# Shaping a minibinder against RNA 2',3'-cyclic phosphodiesterase

The target is RNA 2',3'-cyclic phosphodiesterase from Ignavibacteriota.

Target sequence: MIRLFVALEIPEDVISVVLSERDKIFGGENSIRWEPKEKLHITIKFLGDTKDLLVEQISQELELLVKKTKPFKLELNKFGVFRRGGDPKILWVGMKESKWLSNFVDEIEESFCKFGYPKEERKFKPHVTLLRFRGGENTEKILNLLEVNLPSLSFNAKKVSLFQSELKQTGSVYSELKSFLIEK

Starting binder sequence: MTPEERRQALIAELENWIDQFETLAASAYGPDPKTGDVTVPKIGRRDPSYIEARRRLAEARAQ

Structure prediction before any mutation:
């Protein structure tokens, strides 16, 4: 069993702008356990524990879906936070709604039923996780990021990847198993 | 390491594992509209490793 998820790549130049805005407030501070730059992504579908035997079939299906997909644009737009019981849990960068991205996600949800993945009926809410709150942080200082006006950041959705996630003592490690380019 | 220290270390390890799993599993979805809380989606709630981790955490806390 290996833990899988499907994600969209964020171009480095877009990431750099997001991190530049963050660092205007927190530049050089080492006490905040930000998600590393190389782990920033947009999750499309969490697959969870998956039999190794299915990895090639999932990869082939994902390739077919990506080949059908025409290029589309995404736009990051604001910082936000998700909570549980009033406590902050995830600090993120959000994006404007995209019918193309929503349609792509719907195709994956429908197609992956044959691998035993239940369709998720919760609203898809694409975002980029910047920080996972663990307890003990200066939460009020970190949430000052919510007051920052993020410039509008548009980019082409170009690369869809199948990742493995492994829990290690130092945190989760992502390994890219396969990737596919969205091309004309 | 005392038995209580081993128990607390296990609790911390399971809490960290569960938190990382829940964050990843929820990473495509927004909060539950009824509660406003970030929640684990259907595929995560049914995940055998997640179910077992939660069972082990409850057991360790009850000791």
């Amino acid at each position: 069993m290996i833990r899988l998820f499907v994600a969209l790549e964020i171009p480095e130049d877009v990431i750099s702008v997001v991190l530049s805005e963050r660092d205007k407030i927190f530049g050089g501070e080492n006490s905040i356990r930000w998600e590393p730059k190389e782990k920033l992504h947009i999750t499309i579908k969490f697959l969870g524990d998956t039999k190794d035997l299915l990895v090639e079939q999932i990869s082939q299906e994902l390739e077919l879906l990506v080949k059908k997909t025409k290029p589309f644009k995404l736009e990051l737009n604001k910082f936000g936070v998700f909570r549980r019981g009033g406590d902050p849990k995830i600090l993120w960068v959000g994006m404007k709604e995209s019918k193309w991205l929503s349609n792509f996600v719907d195709e994956i949800e429908e197609s992956f039923c044959k691998f035993g993945y239940p369709k998720e009926e919760r609203k898809f809410k694409p975002h980029v996780t910047l920080l996972r709150f663990r307890g003990g942080e200066n939460t009020e200082k970190i949430l000052n990021l919510l007051e920052v006006n993020l410039p509008s950041l548009s980019f082409n959705a170009k690369k869809v990847s199948l990742f493995q996630s492994e829990l290690k003592q130092t945190g989760s490690v992502y390994s890219e198993l396969k990737s596919f380019l969205i091309e004309k | 390491m005392t038995p209580e220290e081993r128990r607390q270390a296990l609790i911390a390890e399971l809490e960290n594992w569960i938190d990382q799993f829940e964050t990843l599993a929820a990473s495509a979805y927004g909060p539950d509209p009824k509660t406003g809380d970030v929640t684990v989606p259907k595929i995560g709630r049914r995940d055998p490793s997640y179910i077992e981790a939660r069972r082990r955490l409850a057991e360790a806390r009850a000791q």

All structures and binding outcomes here are computed predictions, so experiments might tell a different story.

## Variant 1

Are the binder swaps threonine 23 to alanine and leucine 24 to glutamine likely to reinforce the interaction? In the binder's first helix, Thr23 touches target Arg132, and Leu24 touches target Phe5 and Phe46.

Prediction: No, it is likely left as is.

Both replacements keep those contacts, and Gln24 adds a hydrogen bond to target Ser165, suggesting this site accepts polar groups. The starting binder remains the parent sequence, the best design so far.

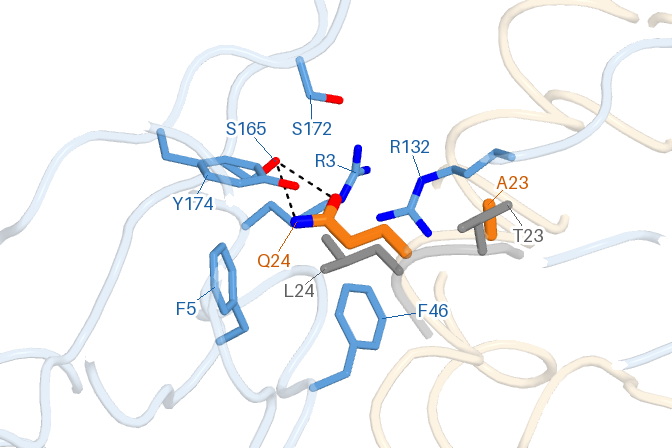
Leucine 24 to glutamine and threonine 23 to alanine, with old side chains gray, new ones orange, and target residues including Phe46, Arg132 and Ser165 blue. Throughout, dashed lines are the polar contacts of just the one model drawn; the discussion ignores those that don't recur across predictions.

## Variant 2

Do threonine 23 to tryptophan and tyrosine 29 to asparagine undermine what the parent sequence does well? Thr23 meets target Arg132, while loop residue Tyr29 contacts target Glu109, Glu120 and Arg122.

Prediction: No, they build on it, and both carry forward.

Trp23 lies against target Phe82, Arg84, Lys89 and Ile90, and Asn29 hydrogen-bonds to the target's Lys123 backbone. The broad indole plausibly buries more surface, though either swap could be responsible.

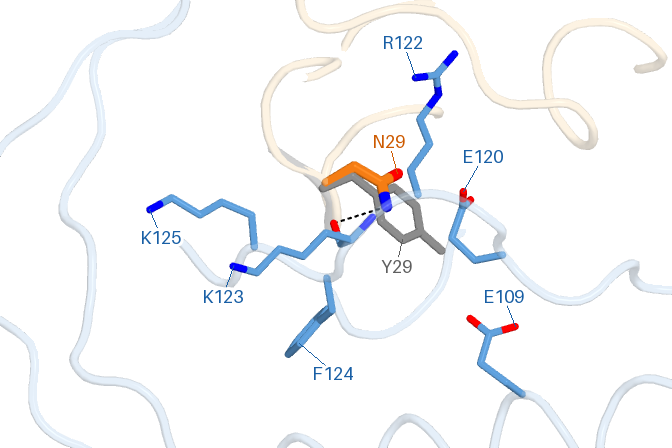
Tyrosine 29 to asparagine, near target Glu109, Glu120, Arg122 and Lys123.

## Variant 3

With leucine 24 to serine and lysine 42 to tyrosine, should we expect to keep, gain or lose binding? Leu24 covers target Phe5 and Phe46; Lys42, in the binder's second helix, grazes target Pro118.

Prediction: Likely to lose binding, by a wide margin.

Tyr42 settles against Pro118, but Ser24 hardly reaches the target. Serine may be too short to cover Phe46.

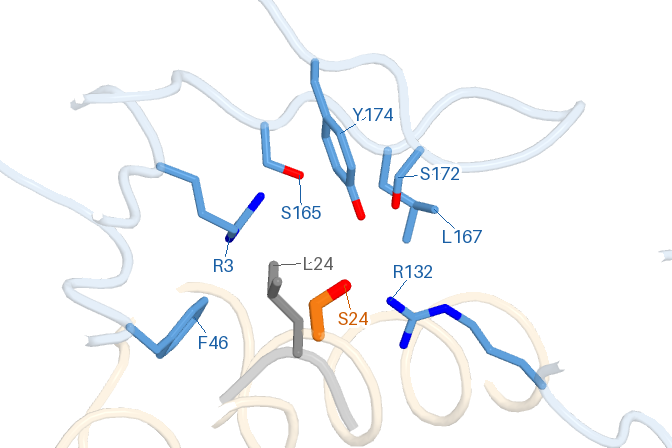
Leucine 24 to serine, near target Phe46, Arg132 and Ser172.

## Variant 4

Would alanine 25 to valine and alanine 28 to lysine make the design bind any differently? Ala25 faces target Phe46; Ala28 meets target Thr43 and Phe124 and shares a backbone hydrogen bond with target Lys125.

Prediction: Yes, far more weakly.

No reliable bound arrangement emerges. This face of the first helix may sit too close to the target for larger side chains.

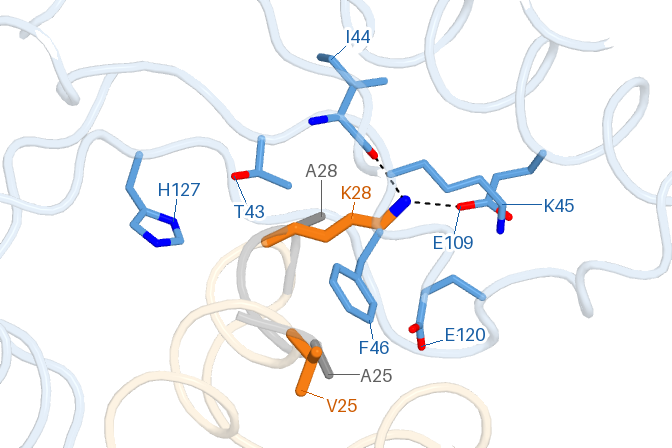
Alanine 28 to lysine and alanine 25 to valine, near target Thr43 and Phe46.

## Variant 5

Is affinity likely to rise or fall with glutamate 13 to phenylalanine and aspartate 32 to asparagine? Glu13 touches target Gln169 and bonds to it through its backbone; binder Asp32 has no lasting partner.

Prediction: Likely to fall sharply.

Phe13 still touches Gln169, while binder Asn16 loses contacts there and binder Ile43 leaves target Leu47. These shifts do not clearly explain so large a drop.

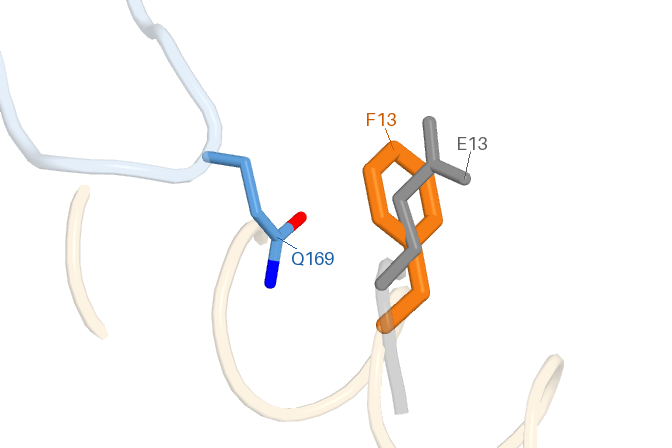
Glutamate 13 to phenylalanine, beside target Gln169.

## Variant 6

What happens to binding if we go with glutamate 13 to alanine and asparagine 29 to tyrosine? Glu13 contacts target Gln169; Asn29 meets target Glu120, Arg122 and the Lys123 backbone.

Prediction: Binding is expected to weaken.

Binder Ala13 and Asn16 disengage from Gln169, and Tyr29 trades the Lys123 hydrogen bond for one to target Glu109. Asparagine may suit this loop better, but its effect is not isolated.

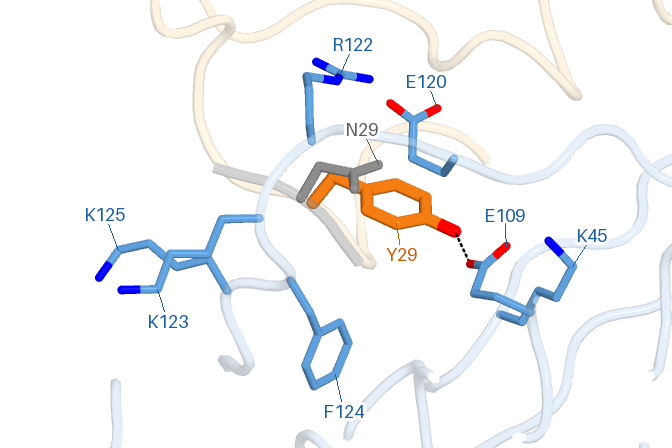
Asparagine 29 to tyrosine, near target Glu109, Glu120 and Lys123.

## Variant 7

Is the interaction likely to be reinforced by glutamate 13 to serine and tryptophan 23 to phenylalanine? Glu13 touches target Gln169; Trp23 spans target Phe82, Arg84, Lys89 and Ile90.

Prediction: No, it likely stays about level, and the parent sequence stands.

Phe23 finds target Glu35, Thr129 and Arg132, so another aromatic ring seems serviceable. Binder Ser13 and Asn16 let go of Gln169, suggesting those contacts are dispensable.

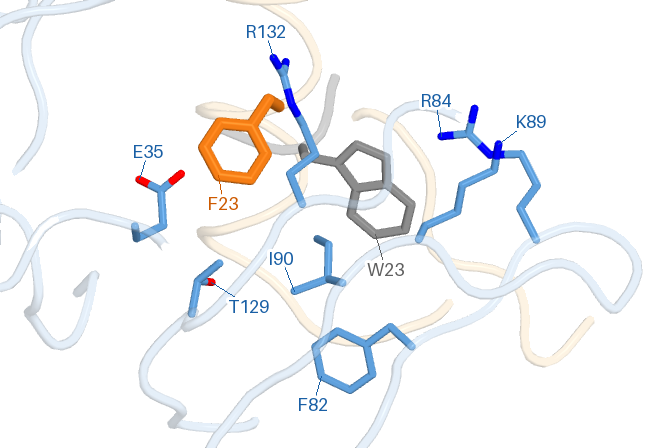
Tryptophan 23 to phenylalanine, near target Glu35, Ile90, Thr129 and Arg132.

## Variant 8

Do valine 38 to alanine and arginine 46 to lysine undermine the parent sequence's strengths? Loop residue Val38 rests on target Phe82, and helical Arg46 on target Pro118.

Prediction: Yes, they undermine them severely.

Ala38 merely brushes target Arg84, and Lys46 finds no stable partner. Losing valine's hydrophobic cover over Phe82 is a plausible cause, although both swaps remove packing.

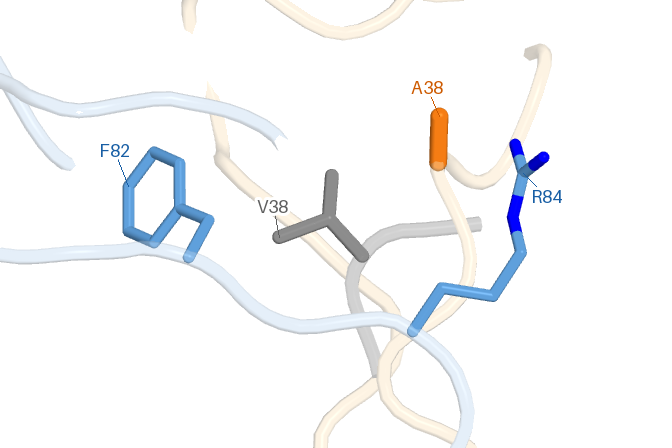
Valine 38 to alanine, near target Phe82 and Arg84.

## Variant 9

Would you expect asparagine 16 to glutamine and glutamine 20 to histidine to keep, gain or lose binding? Asn16 hydrogen-bonds to target Arg132 and Gln169. Gln20 touches target Arg132, Leu167 and Gly171 and bonds to the target backbone at Lys168 and Ser172.

Prediction: Likely to lose binding.

His20 retains only Leu167, which Gln16 just skims. Perhaps these polar replacements take up room without forming compensating hydrogen bonds.

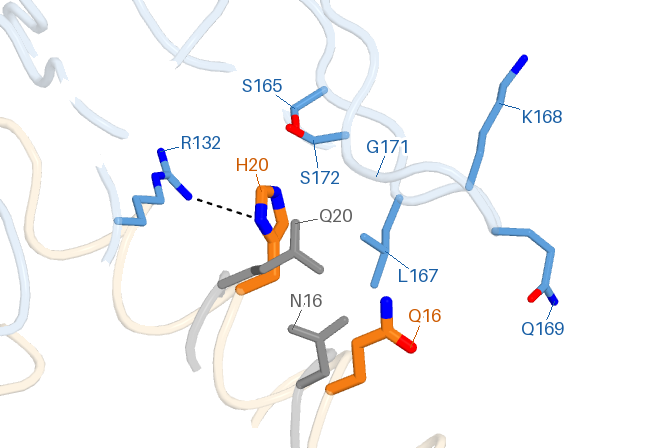
Glutamine 20 to histidine and asparagine 16 to glutamine, near target Arg132, Leu167 and Gln169.

## Variant 10

Would glutamine 20 to alanine and aspartate 47 to asparagine leave the design binding any differently? Gln20 has its polar network around target Leu167; loop residue Asp47 bonds to the backbone of target Asp49, bringing negative charges together.

Prediction: Yes, more strongly, and both swaps join the parent sequence.

Ala20 touches only Leu167, while Asn47 keeps the backbone bond without the charge. Relief of repulsion may outweigh the lost hydrogen bonds, though alanine could also contribute.

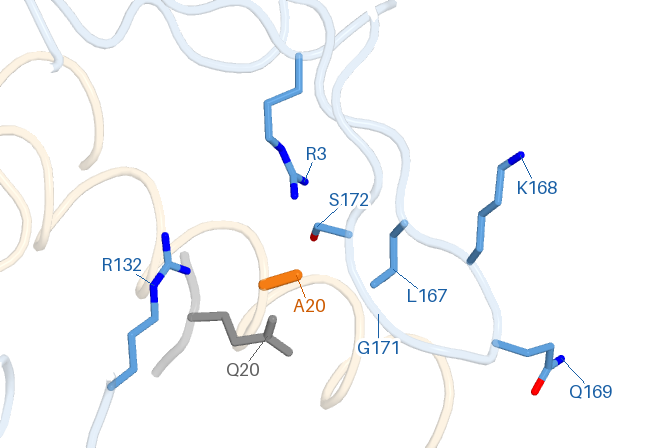
Glutamine 20 to alanine, near target Leu167, Lys168 and Ser172.

## Variant 11

Are alanine 28 to isoleucine and proline 31 to isoleucine likely to add or cost affinity? Ala28 sits against target Thr43, and loop residue Pro31 against target Phe82.

Prediction: Likely to cost a great deal.

The binder cannot be placed with confidence. Crowding at position 28 would fit variant 4 as well, and removing proline's rigid ring may also loosen the loop.

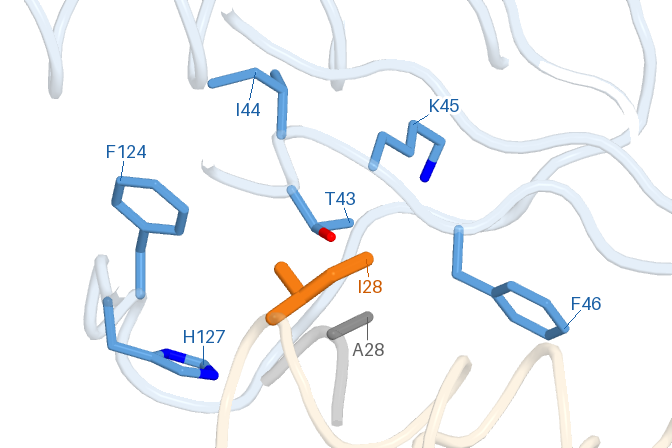
Alanine 28 to isoleucine, near target Thr43, Phe124 and His127.

## Variant 12

What happens to binding with leucine 24 to glutamate and arginine 46 to glutamine? Leu24 now contacts target Arg3, Phe5 and Phe46, while binder Arg46 only grazes target Pro118.

Prediction: It is expected to improve, and both swaps are kept.

Glu24 still covers Phe46, and adds a salt bridge to Arg3 and hydrogen bonds to target Ser165 and Ser172. Binder Gln46 remains marginal, so glutamate's match to this partly polar site is the likelier explanation.

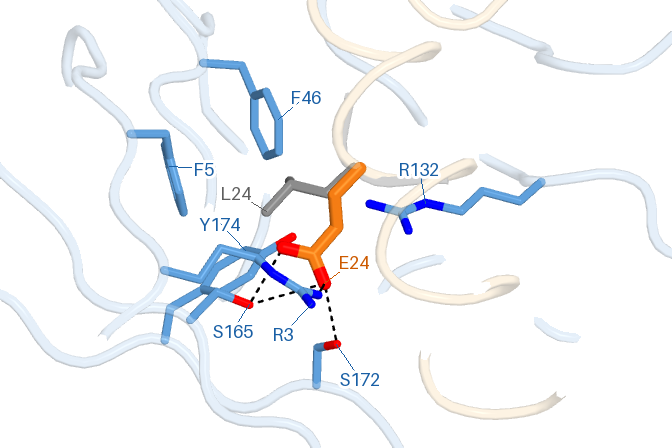
Leucine 24 to glutamate, near target Arg3, Phe46, Ser165 and Ser172.

## Variant 13

Are tryptophan 23 to arginine and aspartate 32 to tryptophan likely to reinforce the interaction? Trp23 now nestles among target Lys89, Ile90, Arg132 and Phe133; Asp32 scarcely reaches target Arg122.

Prediction: No, it is likely badly undermined.

Trp32 gains target Phe82 and Arg84, but Arg23 makes only a backbone hydrogen bond to Arg132. Lost aromatic packing and a positive charge among basic neighbors may both hurt.

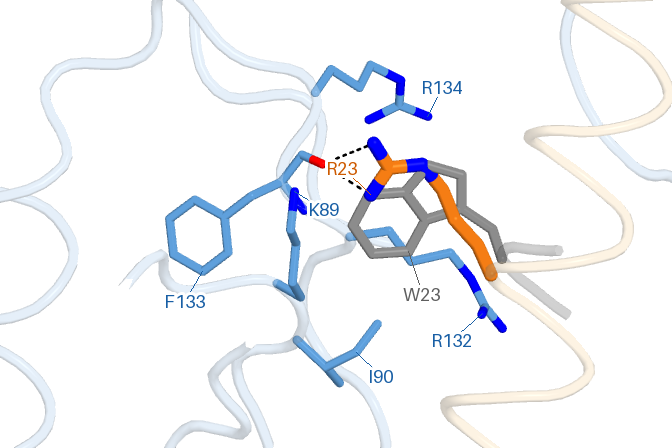
Tryptophan 23 to arginine, near target Lys89, Ile90, Arg132 and Phe133.

## Variant 14

Do phenylalanine 21 to alanine and glutamate 24 to lysine undermine what the parent sequence achieves? Both old residues contact target Arg3 and Phe46, with Glu24 supplying the salt bridge.

Prediction: Yes, they undermine it heavily.

No dependable complex is found. Lysine would be expected to repel Arg3, and alanine removes a ring from beside Phe46; either might suffice.

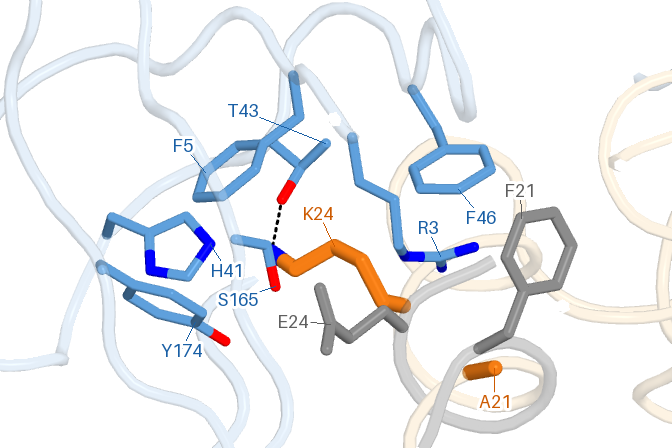
Glutamate 24 to lysine and phenylalanine 21 to alanine, near target Arg3 and Phe46.

## Variant 15

Should tryptophan 23 to serine with isoleucine 43 to valine keep, gain or lose binding? Trp23 occupies the patch around target Ile90; Ile43, in the binder's second helix, contacts target Phe46, Leu47, Tyr117 and Pro118.

Prediction: Likely to lose binding substantially.

Ser23 hydrogen-bonds to target Arg132 but gives up the ring's packing, and Val43 no longer reaches Phe46. Both probably bury less hydrophobic surface.

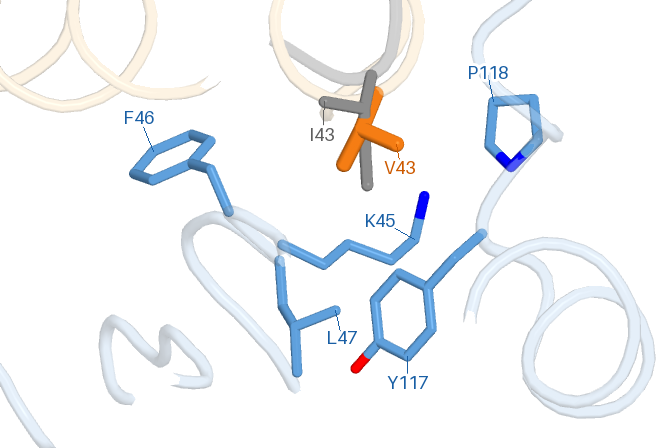
Isoleucine 43 to valine, near target Phe46, Leu47, Tyr117 and Pro118.

## Variant 16

Would the design bind any differently with alanine 25 to glycine and asparagine 47 to phenylalanine? Ala25 touches target Phe46, and Asn47 bonds to the target's Asp49 backbone.

Prediction: Yes, much more weakly.

The modelled placement is too uncertain to show contacts. Glycine may destabilize the helix, and phenylalanine's ring cannot hydrogen-bond as an amide does.

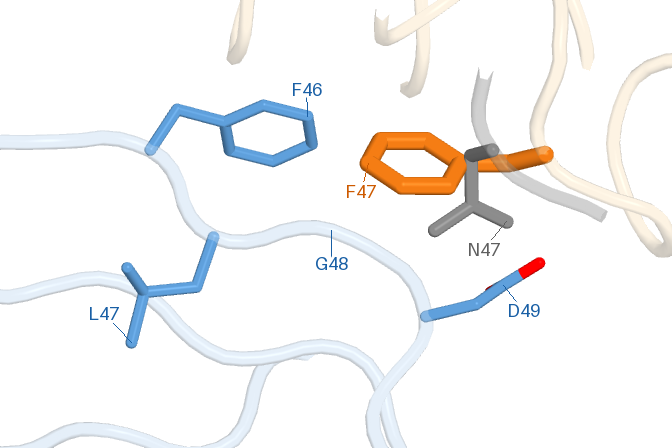
Asparagine 47 to phenylalanine, near target Gly48 and Asp49.

## Variant 17

Is a variant with glutamate 24 to glycine and isoleucine 43 to arginine likely to gain or lose affinity? Glu24 pairs with target Arg3, and Ile43 covers target Phe46, Leu47, Tyr117 and Pro118.

Prediction: Likely to lose affinity, and steeply.

No convincing binding geometry appears. Glycine cannot form the salt bridge, and arginine presumably pushes charge into a hydrophobic patch.

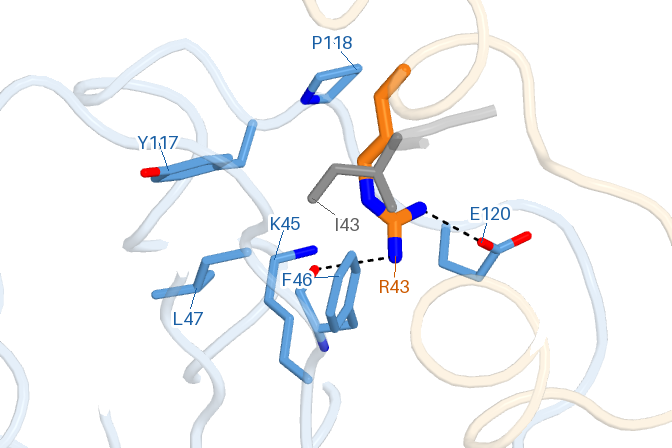
Isoleucine 43 to arginine, near target Phe46, Leu47 and Tyr117.

## Variant 18

What happens if we choose tryptophan 23 to alanine and asparagine 47 to aspartate? Trp23 contacts target Lys89, Ile90, Arg132 and Phe133; Asn47 bonds to the target's Asp49 backbone.

Prediction: Binding is expected to get far weaker.

Ala23 retains only Arg132, and Asp47 keeps the bond but returns negative charge beside Asp49. Lost packing and renewed repulsion probably combine.

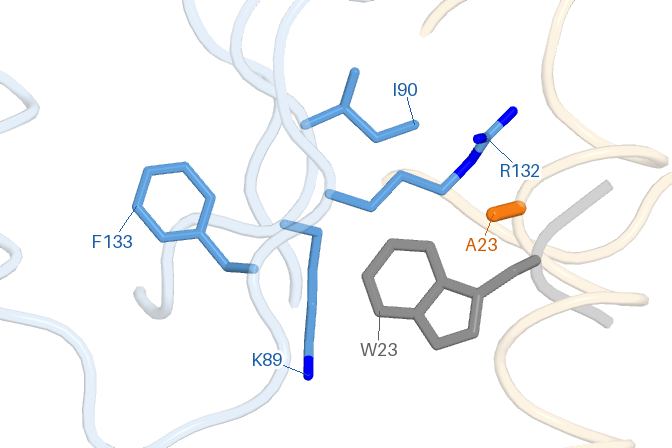
Tryptophan 23 to alanine, near target Lys89, Ile90, Arg132 and Phe133.

## What this target wants

The best design is variant 12, predicted to bind far better than the start. It carries glutamine 20 to alanine, threonine 23 to tryptophan, leucine 24 to glutamate, tyrosine 29 to asparagine, arginine 46 to glutamine and aspartate 47 to asparagine.

Final binder sequence: MTPEERRQALIAELENWIDAFEWEAASANGPDPKTGDVTVPKIGRQNPSYIEARRRLAEARAQ

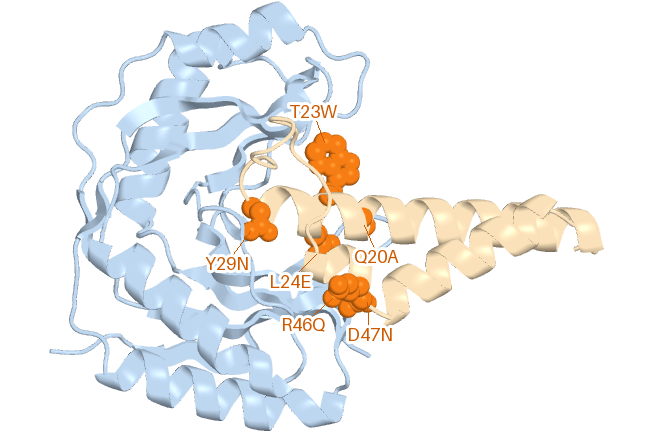
The whole final complex, with the target pale blue, the binder pale orange and side chains that differ from the start as orange spheres.

Because the swaps come in pairs, preferences at single positions are inferences. On the binder's first helix, the predictions favor an aromatic ring at 23 near target Arg132, and a glutamate at 24 that reaches target Arg3, Ser165 and Ser172. They favor surrounding target Phe46 with binder Phe21, Ala25 and Ile43, and keeping alanine at 28 against target Thr43. In the binder's loops, they favor Pro31 and Val38 over target Phe82, asparagine at 29, and a neutral amide at 47 beside target Asp49. Alanine is enough at binder position 20, and contacts with target Gln169 appear optional.

The predictions disfavor bulk at binder positions 25 and 28, small or positive side chains at 23 and 24, charge at 43, and an acid at 47.